# A Two-Helix Minibinder on the Surface of Hfq

The binder covered a mixed surface of the bacterial RNA chaperone Hfq: a strand bearing aliphatic and aromatic side chains, neighbouring helices with both polar and nonpolar groups, and several loops. The binder was a 63-residue miniprotein with two helices. All structures and binding outcomes described here came from computational prediction, and none was measured.

Target sequence: MSNERSLKVQDGYLNFLRRERIPVAVHFLTGMQLRGIVRGFDTYTFVLELEGTNKQVLIFKHSVLYIDPMRPVGDVVGKLMEETQQQEQARQAQQKQQQKQKRPQPKAEPARAE

Starting binder sequence: SFFTPRQLREIRRLALAELRAYRRMDRRARRNGGEIVPEDGRAYARASDAWWNVFLSDLASAS

Backbone model:
Amino acid sequence: MSNERSLKVQDGYLNFLRRERIPVAVHFLTGMQLRGIVRGFDTYTFVLELEGTNKQVLIFKHSVLYIDPMRPVGDVVGKLMEETQQQEQARQAQQKQQQKQKRPQPKAEPARAE
Amino acid sequence: SFFTPRQLREIRRLALAELRAYRRMDRRARRNGGEIVPEDGRAYARASDAWWNVFLSDLASAS
Repeated sequence: MSNERSLKVQDGYLNFLRRERIPVAVHFLTGMQLRGIVRGFDTYTFVLELEGTNKQVLIFKHSVLYIDPMRPVGDVVGKLMEETQQQEQARQAQQKQQQKQKRPQPKAEPARAE
Repeated sequence: SFFTPRQLREIRRLALAELRAYRRMDRRARRNGGEIVPEDGRAYARASDAWWNVFLSDLASAS
């Protein structure tokens, strides 16, 4: 973990999959797929415990096309993305206020399009 | 999958860009005594973030 914490939605999503043991199908750029449970991850990789076994494989993120959750996760994903965007907007607004001495603007508007 | 053909094309484009950035980073690190060239590390991070953001945004919309 770097000393500059990045509020990345991807870390929240991978940790949610791991913590809740959500079954996933990992689709690779080659067209292959593997099914299992995320057991851990770092910057470049994640570990998948294969369905129906205790075998674990290391998967490089750069080989993945997409990850298909086997049960609905959209509410959690949307909330993670909203929270990350609000935190980034607040950080940017605070940084600009300190840099430019502009009048304060309202905090990020909930549900504002764009 | 739940993704439209248009969404899958964009996700694939970004996944391939991430792979290319990784390969450049790995190749140049091998020539640099095993140490990642900082520009390559940042480029990989940007490509990876772009893929994650599009993938998760599309996934959230599919729920």

Each round modified the working design, meaning the best variant so far, and was compared with it. Substitutions always refer to the binder.

## Round 1: W51L+A60Y

The model estimated that W51L+A60Y greatly diminished binding, and the pair was set aside. In the binder's second helix, W51 had lain against target V64, L65 and Y66 and hydrogen-bonded to the L65 backbone, while A60 had met target V77. The variant could not be placed reliably. Leucine lacks tryptophan's broad ring and hydrogen-bond donor, and tyrosine needs much more room than alanine, so either substitution could have been responsible.

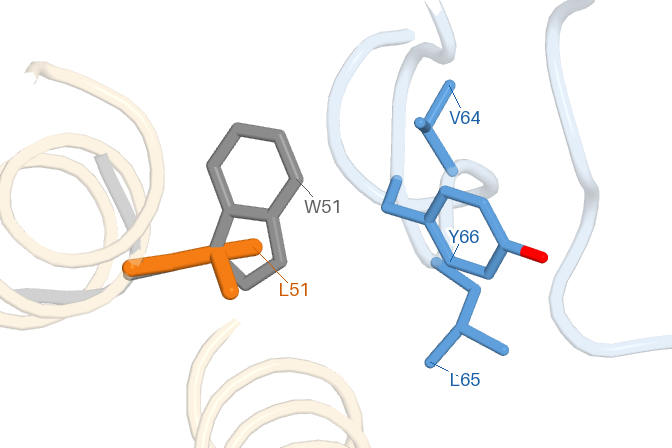
W51L is laid onto the earlier design's pose beside target V64, L65 and Y66, with the old side chain gray, the new one orange and target residues blue. Dashes in these pictures mark polar contacts in a single prediction; the text goes by what most predictions agree on, which may be fewer bonds.

## Round 2: S63T

With S63T, predicted binding stayed level, and serine was retained. Both side chains rested against target G74 from the binder's C-terminus, so the extra methyl group apparently added little. A salt bridge between binder D49 and target K8 disappeared without evident cost.

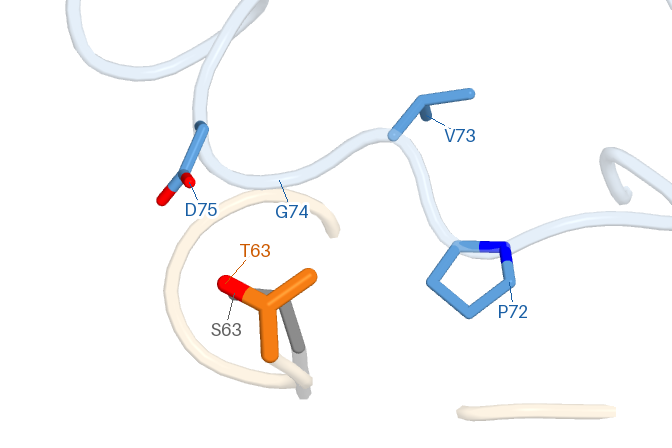
S63T is shown with target P72, V73, G74 and D75.

## Round 3: L56W

The L56W variant's computed affinity decreased, and leucine stayed. In the second helix, L56 had nestled among target V9, Y13 and V77. Tryptophan left the binding geometry uncertain, suggesting that its rigid double ring fitted this nonpolar site poorly.

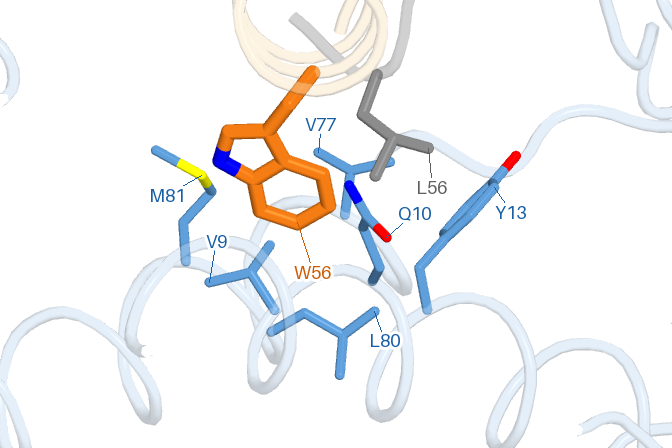
L56W is shown among target V9, Q10, Y13, V77, L80 and M81.

## Round 4: A15L+Y44K

For A15L+Y44K, predicted affinity fell far below that of the working design, and neither substitution was kept. A15, in the first helix, had faced target L29 and L65, while binder Y44, in the second, had met the target's own Y44. No dependable complex emerged. Crowding by leucine and replacement of an aromatic ring by a charged chain were both plausible causes.

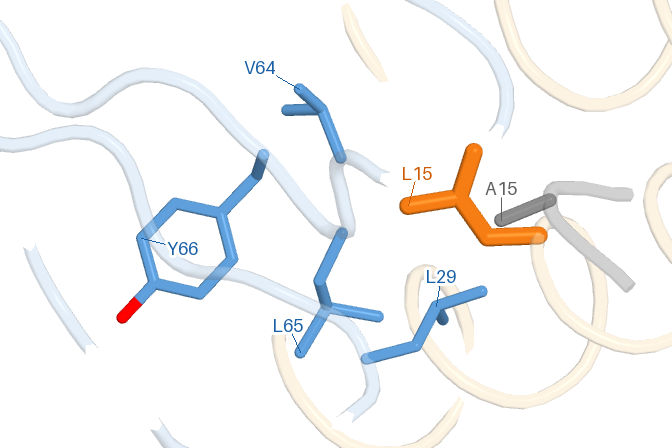
A15L is shown with target L29, V64, L65 and Y66.

## Round 5: L8N+L16M

In the L8N+L16M variant, modelled recognition of Hfq was poorer, and the pair was dropped. These first-helix leucines had contacted target Y66 and L29, respectively, and the variant's placement was unresolved. Polar asparagine departs further from leucine than methionine does, but the round did not separate their effects.

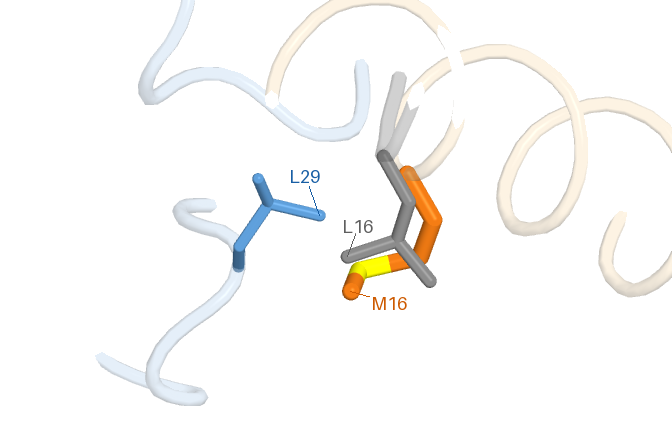
L16M is shown beside target L29.

## Round 6: E18V

The binder was modified through E18V, and its predicted affinity rose sharply, making this the working design. Both residues lay against target H62 from the first helix. Valine may have offered the histidine ring a nonpolar surface without the cost of partly burying a charge. Elsewhere, binder Y22 gained contact with target Y44, and binder L56 lost contact with target V77.

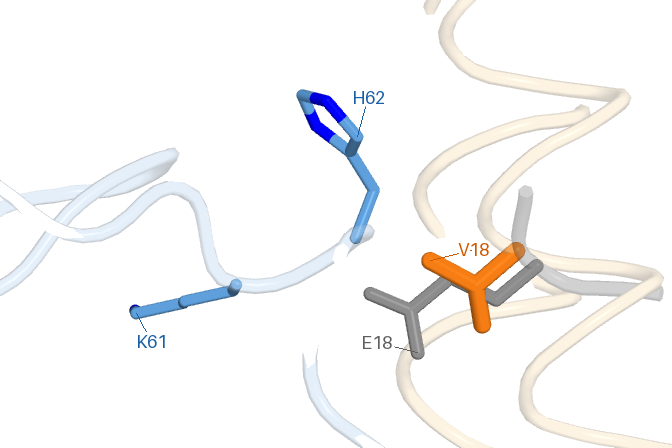
E18V is shown with target K61 and H62.

## Round 7: M25V

The model estimated that M25V severely weakened binding, so methionine remained. M25 had reached from the first helix to target Y44, whereas the variant had no well-defined position on Hfq. Valine is shorter and branches close to the backbone, and it may have been unable to span that gap.

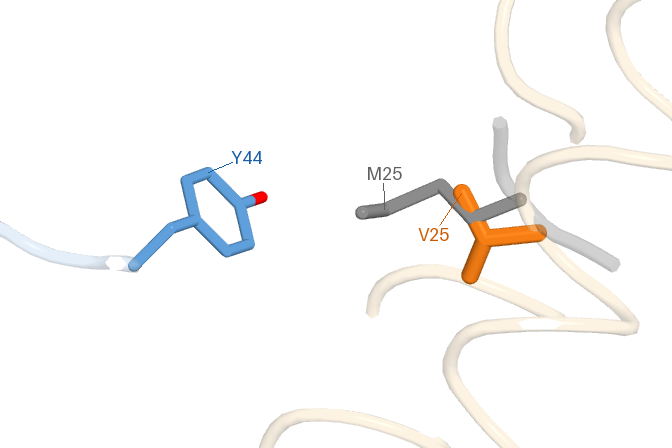
M25V is shown beside target Y44.

## Round 8: Y22E+A60S

Given Y22E+A60S, computed binding dropped steeply, and both substitutions were discarded. Binder Y22 had touched target Y44 and H62, and binder A60 had adjoined target V77. The new contacts could not be assigned with confidence. Each substitution made a packing position more polar, and either might have been costly.

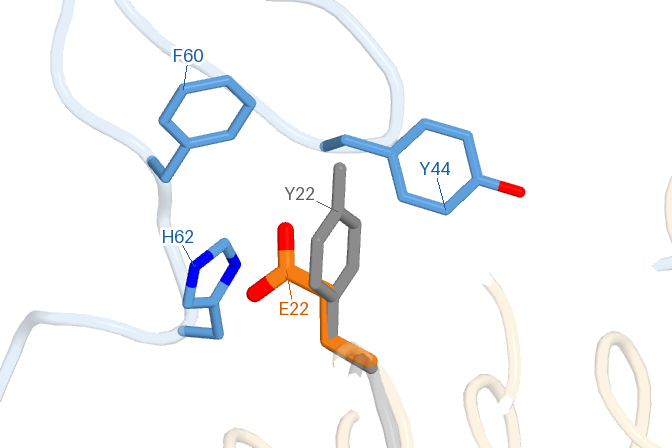
Y22E is laid onto the earlier design's pose near target Y44, F60 and H62.

## Round 9: W52N

The W52N variant's predicted affinity decreased greatly, and tryptophan was kept. From the second helix, W52 had covered target Q10, Y13 and L14 and hydrogen-bonded to Q10. No reliable arrangement was obtained with asparagine, which can form hydrogen bonds but probably could not replace so much nonpolar surface.

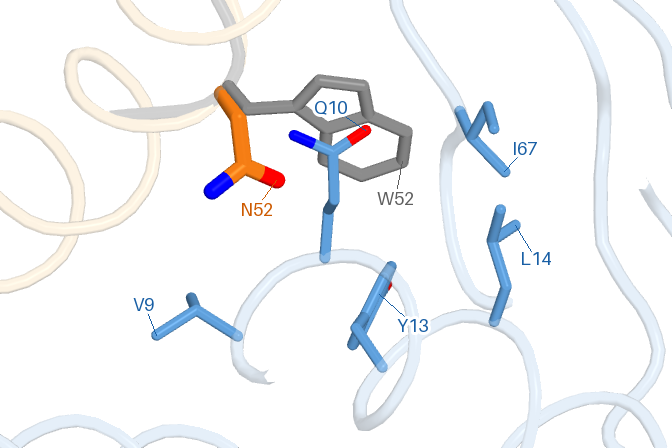
W52N is laid onto the earlier design's pose near target V9, Q10, Y13, L14 and I67.

## Round 10: F2P+A45D

For F2P+A45D, modelled affinity rose above that of the working design, and both substitutions were carried forward. In the N-terminal loop, F2 had contacted target D68 and P69, of which proline retained only D68. In the second helix, A45 had lacked a steady partner, whereas aspartate grazed target R5. A stiffer loop or attraction to the arginine might have helped, but neither substitution was tested alone.

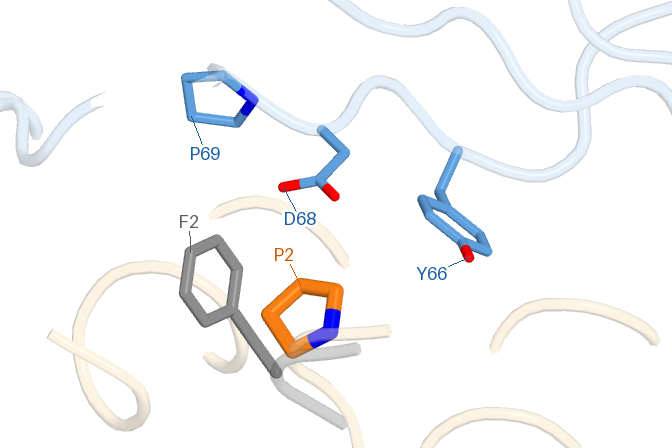
F2P is shown with target Y66, D68 and P69.

## Round 11: L16E

In the L16E variant, predicted recognition was intact but no better, so leucine stayed. Glutamate only brushed target L29, against which leucine had rested, while binder R12 gained a hydrogen bond to the L29 backbone. That bond may have compensated, or the original contact may have contributed little.

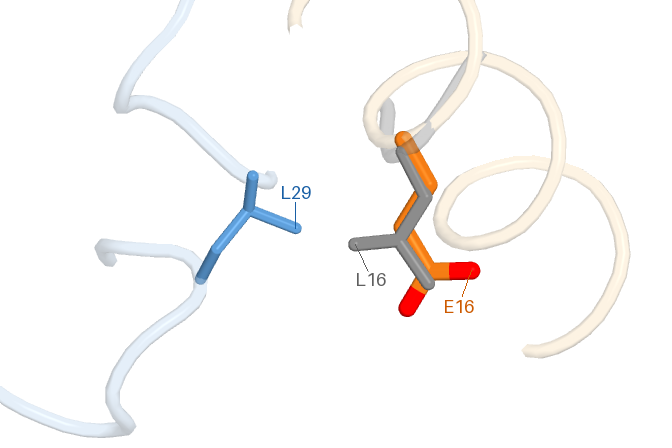
L16E is shown beside target L29.

## Round 12: I11K+Y22S

The binder was altered through I11K+Y22S, and its computed affinity held steady, leaving the working design unchanged. In the first helix, I11 had leaned on target L65, whereas lysine skimmed L65 and Y66. S22 gave up tyrosine's contact with target Y44 but stayed against target H62 and hydrogen-bonded to it. Binder R12 again bonded to the target L29 backbone, and binder A15 lost target L65. New polar interactions may have balanced the lost packing.

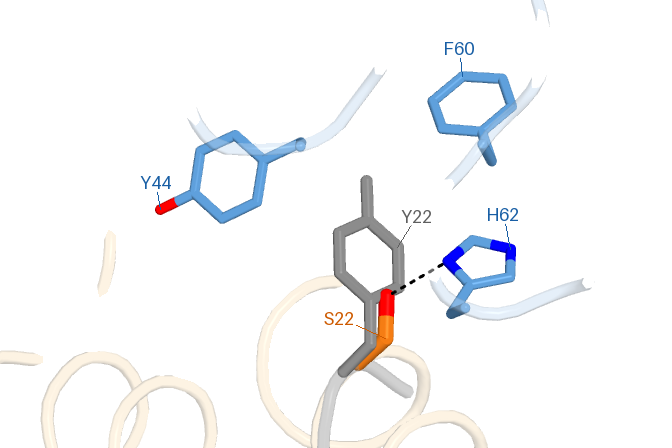
Y22S is shown with target Y44, F60 and H62.

## Round 13: R12M

The model estimated that R12M left binding essentially unchanged, and it was not adopted. Methionine met target L65 as arginine had, suggesting that this first-helix contact did not require a charge. Contacts of binder A15 with target L29 and binder F55 with target Y13 lapsed without apparent penalty.

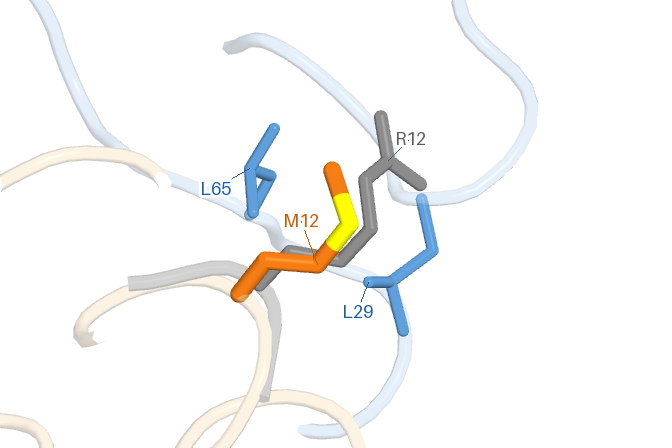
R12M is shown with target L29 and L65.

## Round 14: L56F

With L56F, predicted binding dropped sharply, and leucine was retained. Phenylalanine had the same target neighbours, V9, Y13 and V77. Binder P2 even gained contact with target Y66, and binder R12 and W52 gained hydrogen bonds to the target's L29 backbone and Q10, respectively. These contacts did not explain the loss, although together with L56W the result suggested a site ill suited to aromatic bulk.

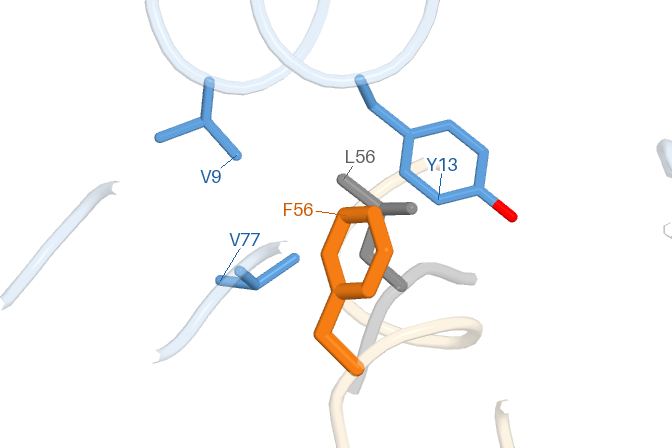
L56F is shown among target V9, Y13 and V77.

## Round 15: D45Y

The D45Y variant's modelled affinity decreased, so aspartate remained. Tyrosine exchanged a glancing contact with target R5 for packing against target T43. Binder W52 gained a hydrogen bond to target Q10, while binder D49 lost its salt bridge to target K8. Since that bridge had been dispensable in round 2, removal of a negative charge near R5 seemed the likelier cause.

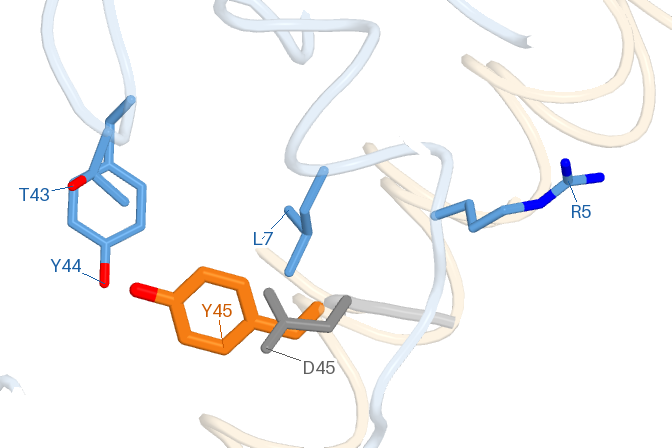
D45Y is shown with target R5, L7, T43 and Y44.

## Round 16: Y44L

For Y44L, computed affinity fell steeply relative to the working design, and the substitution was rejected. Leucine still touched target Y44, binder L8 gained contact with target L65, and binder W52 bonded to target Q10. The contacts alone did not account for the decline, but an aliphatic chain may have been a poor replacement in a pairing of aromatic rings.

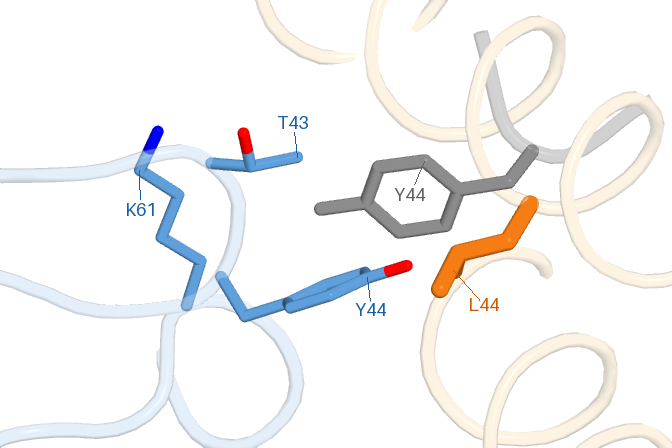
Binder Y44L is shown with target T43, Y44 and K61.

## Round 17: F55I

In the F55I variant, predicted recognition was better, and it became the working design. From the second helix, F55 had contacted target Y13, Y66 and I67, whereas isoleucine kept only Y66. Binder A15 also lost target L29, and binder L59 lost target Y13. The sparser contacts left the gain unexplained, though a smaller side chain may have let the helix settle with less strain.

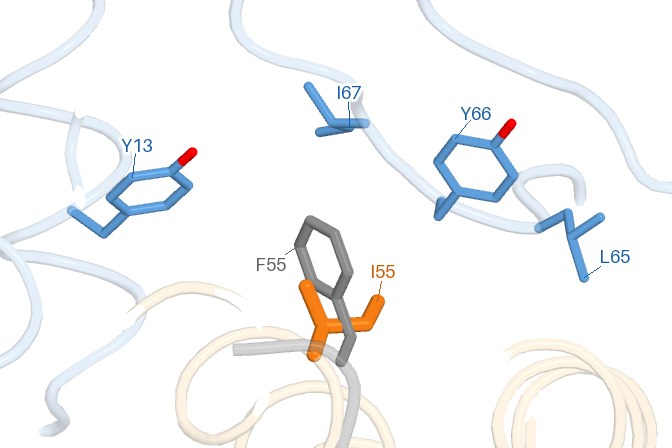
F55I is shown with target Y13, L65, Y66 and I67.

## Round 18: G41L

The binder was modified through G41L, and its expected affinity fell greatly, so glycine stayed. This second-helix position had made no consistent contact, and leucine only just reached target Y44. Binder Y22 lost its contact with that ring, although binder L56 and L59 gained target Q10 and Y13, respectively. The added bulk may have disturbed packing around target Y44.

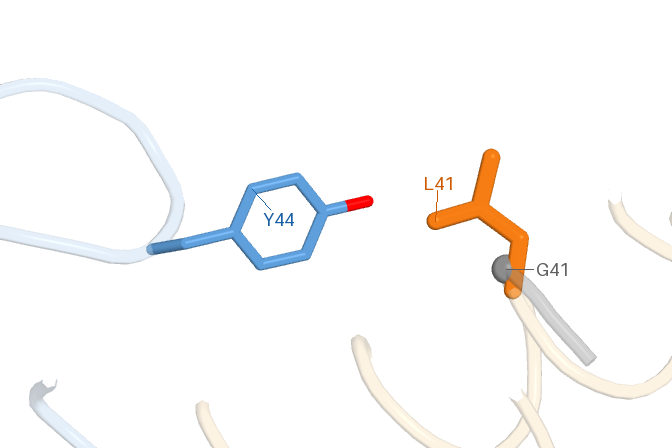
G41L is shown beside target Y44.

## Round 19: S57L

The model estimated that S57L made no appreciable difference to binding, and serine was kept. Leucine turned a marginal contact between the second helix and target M81 into a fuller one, but this nonpolar pairing apparently contributed little.

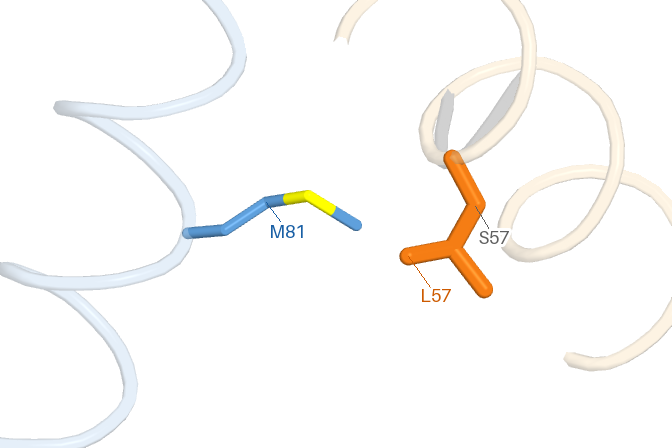
S57L is shown beside target M81.

## What Hfq asks of a binder

The best design overall was the round 17 variant, which carried F2P+E18V+A45D+F55I and was predicted to bind far better than the start, with a confidently modelled interface.

Final binder sequence: SPFTPRQLREIRRLALAVLRAYRRMDRRARRNGGEIVPEDGRAYDRASDAWWNVILSDLASAS

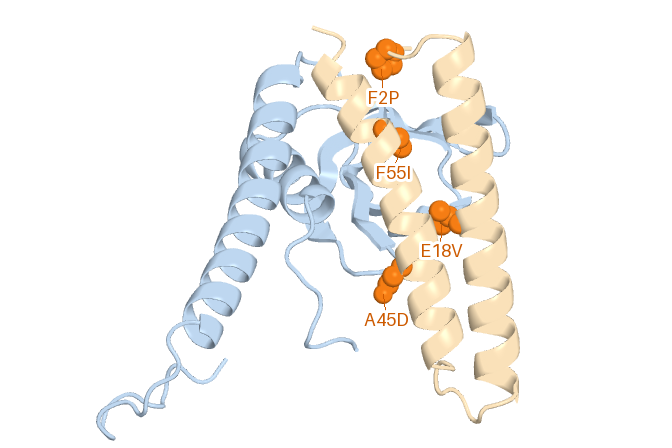
The whole final complex is shown with Hfq pale blue, the binder pale orange and side chains that differ from the start as orange spheres.

The predictions favored a largely nonpolar interface with closely matched side-chain sizes. In the binder's second helix, this meant tryptophan at 52 against target Q10, Y13 and L14, leucine at 56 among target V9, Y13 and V77, and isoleucine over phenylalanine at 55 beside target Y66. Target Y44 was best served by binder tyrosine at 44, methionine at 25 and glycine at 41, and target H62 by valine over glutamate at 18.

Aspartate was preferred to tyrosine at binder position 45, near target R5. Support for binder P2, L8, A15, A60 and W51, with its hydrogen bond to the target strand, came only from paired substitutions. Binder positions 12, 16, 57 and 63 each tolerated a change, as did 11 and 22 in I11K+Y22S.

The predictions argued against aromatic bulk at binder position 56, a large residue at 41, shorter side chains at 25 or 52, and loss of the ring at 44. Added contacts alone were an unreliable guide, and shape and chemical fit appeared to matter more.